Designing a nanobody against Histomonas meleagridis flavodoxin

Target, flavodoxin from Histomonas meleagridis: MIFLITSLMRISSLEGKKVLVAFYTKTGTTKQVADIIKENIDGDIFQIQTLTPYPDDHDMLIGQVKKELKNENFPEIVSKGDIANYGVIFVGSPCWWSRLSCPVATFLKSSNFSGKIIIPFVTHGGSGIAFTVNDIKKYAPGAKVLGGAAFGDKRWVRQFQRSEVEHWLNGINL

Starting nanobody, numbered sequentially along the chain: EVQLVESGGGLVQAGGSLRLSCVASGIDLDSEQLAWYRQPPGNERDWVATINDFGTGYADSVKGRFTVSRDNAKNTLYLQMNSLEPEDTATYYCWDINRRIWGQGTLVTVSS

The predicted pose of the binder on its target:
Amino acid sequence: MIFLITSLMRISSLEGKKVLVAFYTKTGTTKQVADIIKENIDGDIFQIQTLTPYPDDHDMLIGQVKKELKNENFPEIVSKGDIANYGVIFVGSPCWWSRLSCPVATFLKSSNFSGKIIIPFVTHGGSGIAFTVNDIKKYAPGAKVLGGAAFGDKRWVRQFQRSEVEHWLNGINL
Amino acid sequence: EVQLVESGGGLVQAGGSLRLSCVASGIDLDSEQLAWYRQPPGNERDWVATINDFGTGYADSVKGRFTVSRDNAKNTLYLQMNSLEPEDTATYYCWDINRRIWGQGTLVTVSS
Repeated sequence: MIFLITSLMRISSLEGKKVLVAFYTKTGTTKQVADIIKENIDGDIFQIQTLTPYPDDHDMLIGQVKKELKNENFPEIVSKGDIANYGVIFVGSPCWWSRLSCPVATFLKSSNFSGKIIIPFVTHGGSGIAFTVNDIKKYAPGAKVLGGAAFGDKRWVRQFQRSEVEHWLNGINL
Repeated sequence: EVQLVESGGGLVQAGGSLRLSCVASGIDLDSEQLAWYRQPPGNERDWVATINDFGTGYADSVKGRFTVSRDNAKNTLYLQMNSLEPEDTATYYCWDINRRIWGQGTLVTVSS
């Protein structure tokens, strides 16, 4: 009884929909969350990659990202992927300057997300989820964007636990 | 050395208002990414509000009641807290996100 009810509710939320987990990561933390999501759902995974890598130096990174945000001059990505056949898309991003990372902004602007459900997940070093959901709504007009979740990276008070991601997934209500 | 010092906490009745200050030394707050966090007794630090060059953001639990601002001439970050509730009782911290520097905290107690 309990197992069947739980399975129907979770499967029912995603039933009849093809699911994509699309994400960008600089240091691997957002990938860790994406991999946990993939382990817990039946879906495809797509890693967003910039044509030119961001610098590894922290001060150079935060400076470059600030300029990109101020000028709205977002980086090119290697591939926009193919989102057409997916009804539900998990969109994963590090949170830079309290905003959606610029590569994910490019990804969203590169395709039509109207009528799709977007489930955000964000990794952060102290900003929380911040403005990222509003950014996704801005760059994916016509999509149903859920409230999402934020997971602390190793530079926050403590790095997220796998169980936090799994708990969040079990609570998703489309 | 960069230091952030919070002040303005205290005991206040539910429905009341309080303004917290965070004075910075060793950096200019202009162009920084700054946040307020709070730690309720026996709990983890929760995000409250963020301010940077691109705007402000608020946790759902404080939206419409709290306002974050800064005065660059005084090198001070503020949190205006209105319509306070007992659930707002916490130690409030300012946080420089990019530099990873916490203030010492200021206690806010909201009585019923």

Every structure and outcome here comes from prediction rather than measurement.

1. How do Q33E, F54Q and G57A alter the way the binder recognises the target? Result: Predicted recognition improves, and this mutant becomes the parent. In CDR1, E33 keeps the hydrogen bonds to target S98 and adds packing against it. In CDR2, Q54 gives up phenylalanine's contacts with target L69, K70 and W97, while A57 rests against target A130 and F131, a patch likely to suit its methyl group. Binder D53 trades a salt bridge with target K66 for a hydrogen bond to target W97. No single change can take the credit.

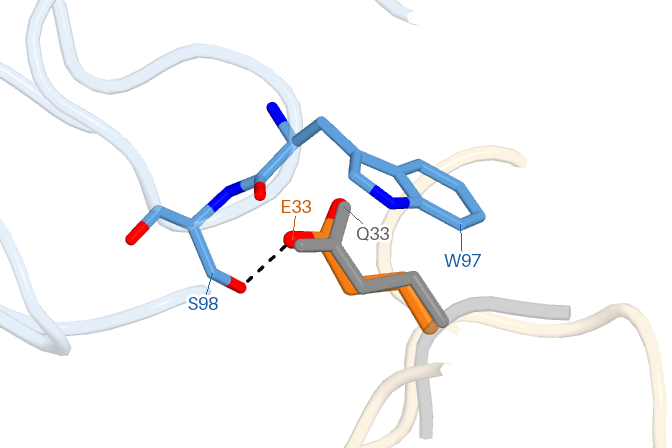
Q33E beside target W97 and S98, with the old side chain gray, the new one orange and target residues blue. The close-ups each come from a single predicted structure, whose polar contacts are dashed; the text counts only contacts that most of the models share.

2. What happens to affinity when E33L, N52L and R100Q are introduced? Result: Predicted affinity falls sharply, and the parent stays. The mutant cannot be placed reliably on the target. In the parent, E33 hydrogen-bonds to target S98, N52 in CDR2 bonds to the backbone of target W97, and R100 in CDR3 lies against target W156. Leucine side chains cannot form hydrogen bonds, which may explain the loss.

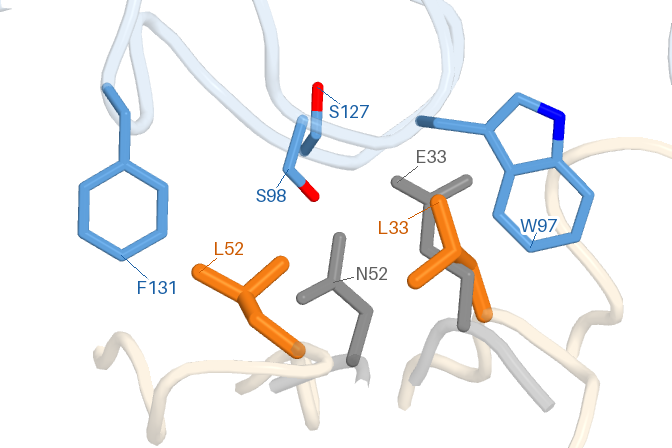
E33L and N52L with target W97, S98, S127 and F131.

3. Do Q54F and N98L impair binding? Result: Yes, predicted binding is impaired, so neither is kept. F54 contacts target L69, W97 and R99, where glutamine only grazed R99, but binder D53 leaves target W97 for K66. In CDR3, L98 keeps asparagine's contact with target I62 and adds W97, bonding to target H58 through its backbone. The extra packing may not repay the altered hydrogen bonds.

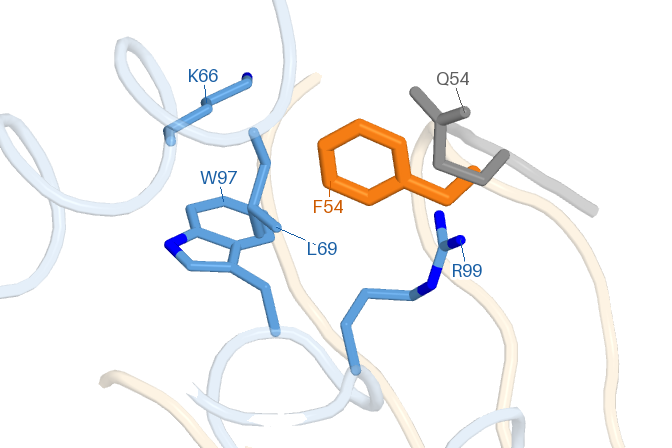
Q54F with target K66, L69, W97 and R99.

4. If I may ask, do E33I, W95M and N98L reduce the binder's hold on the target? Result: Yes, the modelled hold is greatly reduced, and the parent stands. No dependable binding arrangement emerges. The changes remove polar side chains facing target S98 and H58, along with the CDR3 ring covering target G126; any of these losses could contribute.

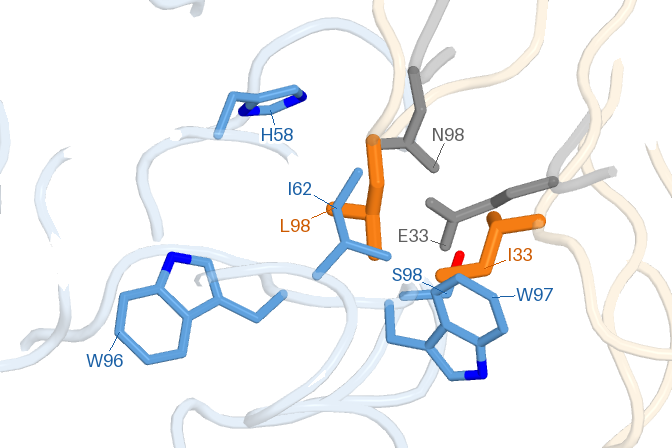
E33I and N98L with target H58, I62, W97 and S98.

5. Does E33R confer improved recognition? Result: No, predicted recognition worsens greatly, and the change is dropped. This change alone leaves the binder without a convincing placement. Arginine is longer than glutamate and opposite in charge, so it probably cannot fit against target W97 while preserving the hydrogen bonds to target S98.

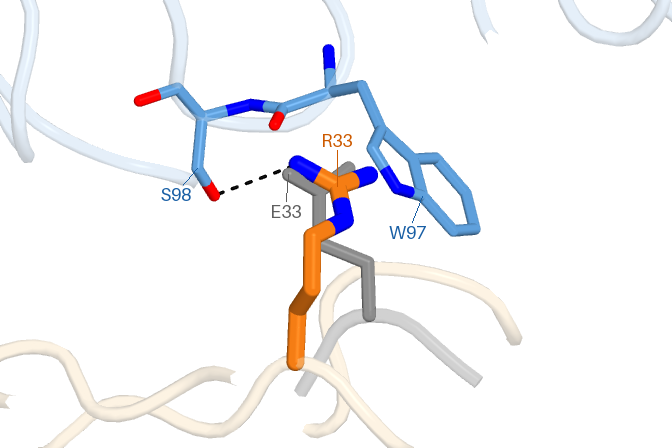
E33R with target W97 and S98.

6. Should I expect I97Y and R100V to boost binding? Result: No, expect a steep decline; the parent remains. The mutant's position on the target is uncertain. In the parent's CDR3, I97 sits against target G126 and S127, and R100 against target W156. Tyrosine may crowd that loop, while valine may be too short to reach the tryptophan.

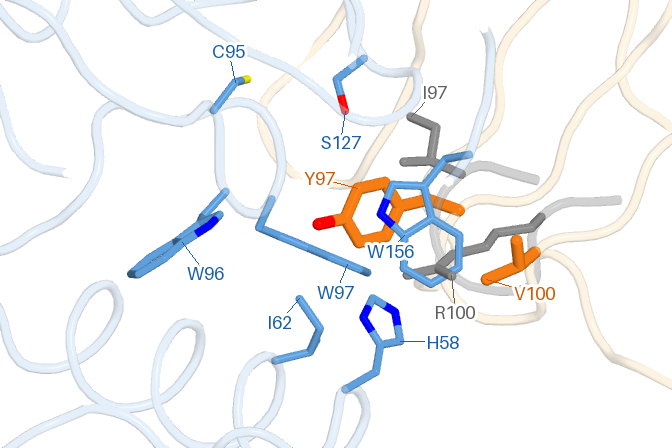
I97Y and R100V with target residues including W97, S127 and W156.

7. How do W95F and N98Y alter recognition? Result: Predicted recognition improves, and both changes enter the parent. Where W95 met target G126, the smaller F95 also contacts target W156 and V157. Y98 replaces asparagine's hydrogen bond to target H58 with one to D59, while lying against H58 and I62. Tyrosine plausibly suits this target helix by offering both a broad ring and a polar tip, although the two changes are not tested separately.

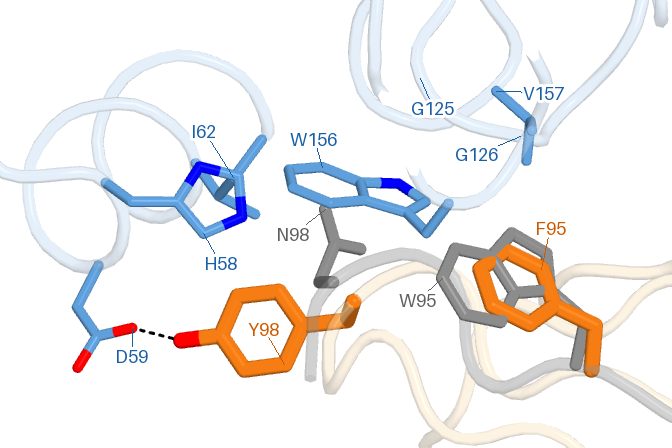
W95F and N98Y with target H58, D59, I62, G126, W156 and V157.

8. What happens to affinity with G55A and A57T? Result: Computed affinity falls steeply, and both are discarded. In CDR2, A55 presses on target F131, which glycine only brushed, and T57 retains alanine's contacts with target A130 and F131. However, binder framework residue W47 loses its hydrogen bond to the target S127 backbone and its contact with G128. Added bulk may therefore unsettle the fit along this loop.

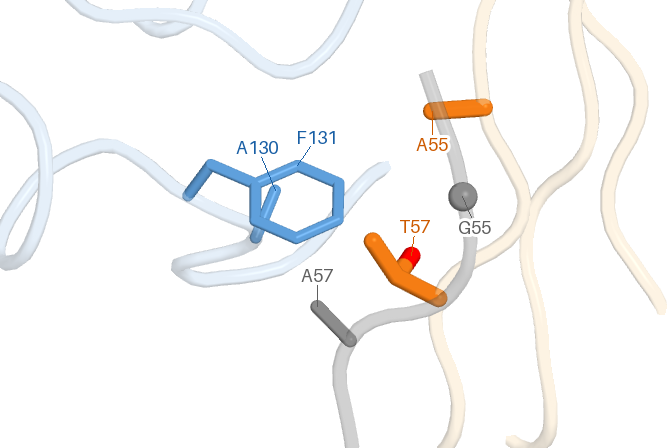
A57T and G55A with target A130 and F131.

9. Do E33Y, A57K and F95W impair binding? Result: Yes, predicted binding is severely impaired, so the parent is retained. No trustworthy complex results. Each side chain grows: position 33 beside target W97 and S98, position 57 beside target A130 and F131, and position 95 beside target G126, W156 and V157. Crowding is a plausible cause.

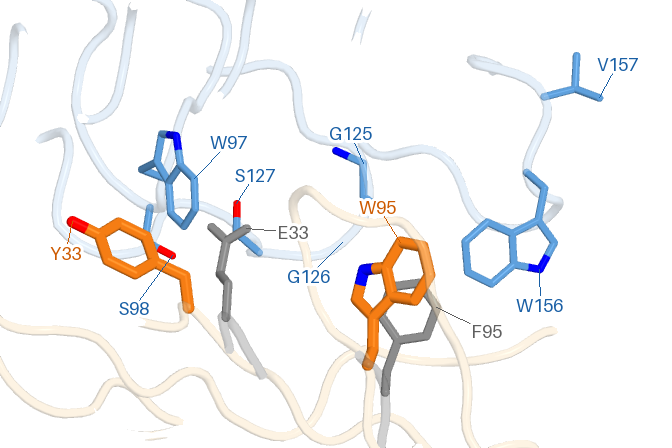
E33Y and F95W with target W97, S98, G126, W156 and V157.

10. May I ask whether S31R, E33Y and D53L loosen the binder's hold? Result: Yes, the predicted hold is far weaker, and none is kept. The mutant has no reliable placement. Binder S31 only skimmed target W97, but E33 and D53 hydrogen-bonded to target S98 and W97 respectively, so losing those carboxylates is a reasonable suspect.

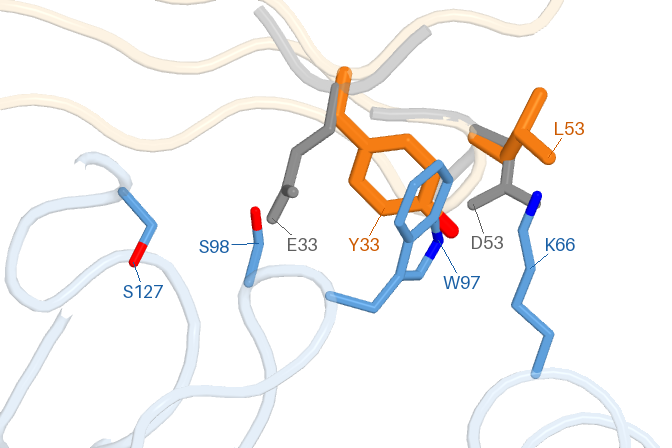
E33Y and D53L, with the mutant laid onto the parent's pose, near target K66, W97, S98 and S127.

11. Do D53F and F95W confer improved recognition? Result: No, modelled recognition is much worse, and the parent stays. F53 exchanges aspartate's hydrogen bond to target W97 for packing against target K66, L69, K70 and W97. Binder W95 bonds to the target G125 backbone but leaves G126 and V157, and binder Y98 loses its bond to target D59. Larger rings apparently do not compensate for the displaced contacts.

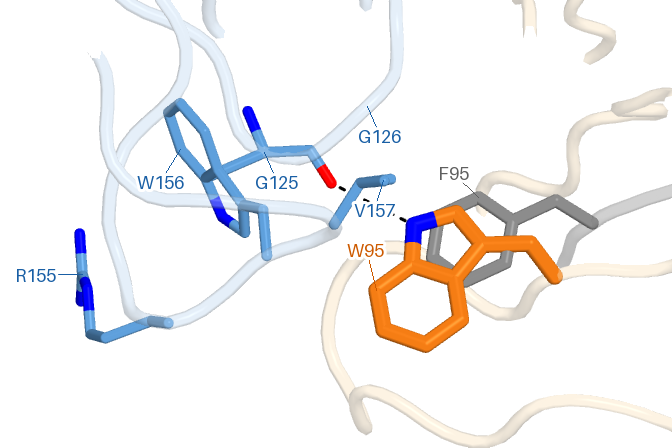
F95W with target G125, G126, R155, W156 and V157.

12. Should I expect E32G to boost binding? Result: Yes, a boost is predicted, and this mutant becomes the parent. This CDR1 position hardly meets target W97 before or after, so the contacts do not explain the gain. Removing a charge or freeing the loop's backbone might help.

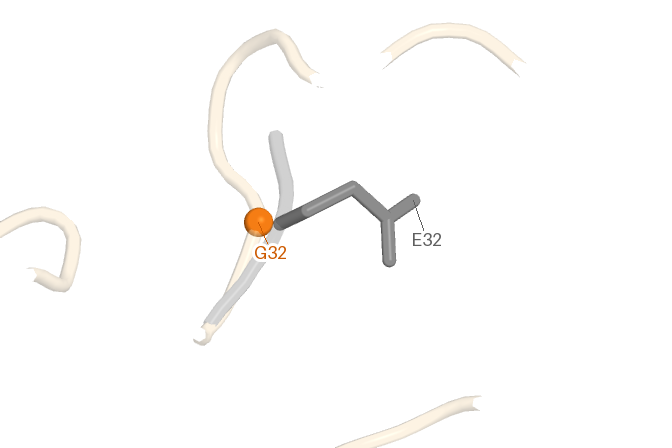
E32G, with no target residue close enough to be drawn.

13. How do N52I, Q54W and A57F alter recognition? Result: Predicted recognition worsens sharply, and the parent stands. I52 touches target W97 but loses asparagine's bond to its backbone. W54 meets target K66, L69 and K70, giving up the hydrogen bond that the parent's Q54 now makes to target R99. F57 contacts target R99 and F131 instead of A130 and F131. The binder shifts, with its framework Y37 moving from target G126 to S127, which suggests that the bulkier CDR2 does not fit the original orientation.

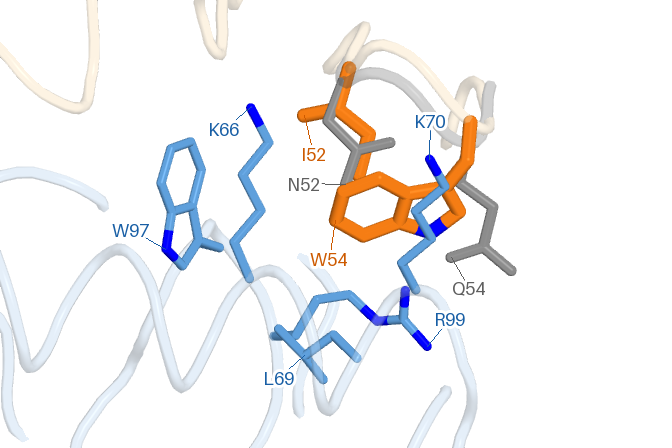
Q54W and N52I, with the parent laid onto the new pose, near target K66, L69, K70, W97 and R99.

14. What happens to affinity when T50S and Y98F are introduced? Result: Predicted affinity falls a long way, and neither is kept. In CDR2, S50 still bonds to the target S127 backbone but lacks threonine's packing against S127 and A130. F98 still lies against target H58 and I62 but cannot hydrogen-bond to D59. The missing methyl, the missing hydroxyl or both may be responsible.

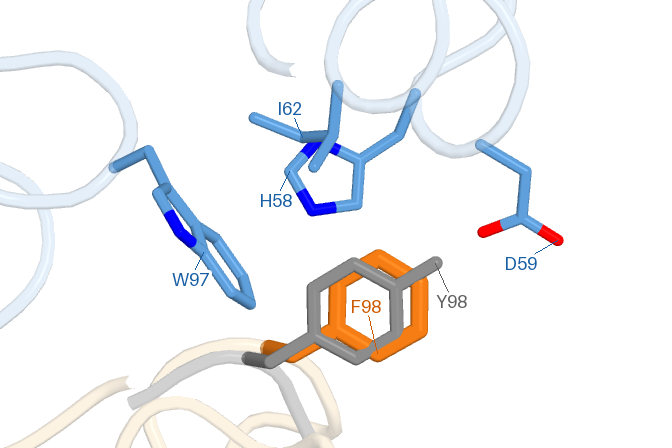
Y98F with target H58, D59, I62 and W97.

15. Do N52A, F95Q and Y98I impair binding? Result: Yes, computed binding is badly impaired, and the parent remains. The binder finds no credible position. It lacks the amide that bonded to the target W97 backbone, the ring against target G126, W156 and V157, and the tyrosine spanning target H58, D59 and I62. Their separate contributions are unresolved.

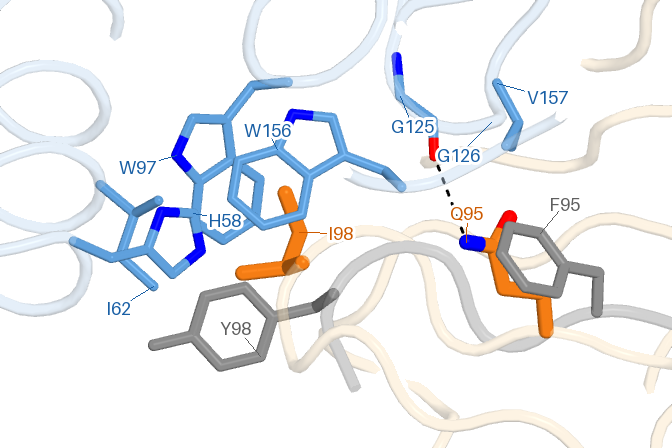
F95Q and Y98I with target H58, I62, G126, W156 and V157.

The best design comes from mutant 12 and carries E32G, Q33E, F54Q, G57A, W95F and N98Y. It is predicted to bind far better than the starting nanobody, with a confidently modelled interface.

Final sequence: EVQLVESGGGLVQAGGSLRLSCVASGIDLDSGELAWYRQPPGNERDWVATINDQGTAYADSVKGRFTVSRDNAKNTLYLQMNSLEPEDTATYYCFDIYRRIWGQGTLVTVSS

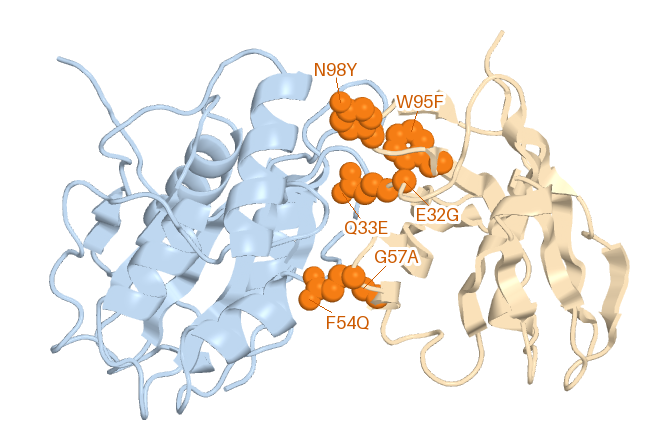
The final complex, with the target pale blue, the binder pale orange and side chains that differ from the start as orange spheres.

The predictions favor a binder that surrounds target W97, S98 and R99 with hydrogen-bonding side chains, here E33, N52, D53 and Q54. Along the target loop from G126 to F131, they favor hydrogen bonds to the backbone from binder Y37, W47 and T50, with close packing from I97 and a small A57. Binder F95 supplies a compact ring against target G126, W156 and V157; nearby, binder R100 and W102 meet target W156, and binder E44 forms a salt bridge with target R158. Tyrosine at binder position 98 suits the target helix at H58, D59 and I62, and glycine is preferred to glutamate at binder position 32.

The predictions disfavor arginine at binder position 33. On the less direct evidence of combined changes, they also disfavor hydrophobic or aromatic residues there, extra bulk at 55, 57 or 97, nonaromatic residues at 95, and trading the hydrogen bonds of CDR2 for hydrophobic contact.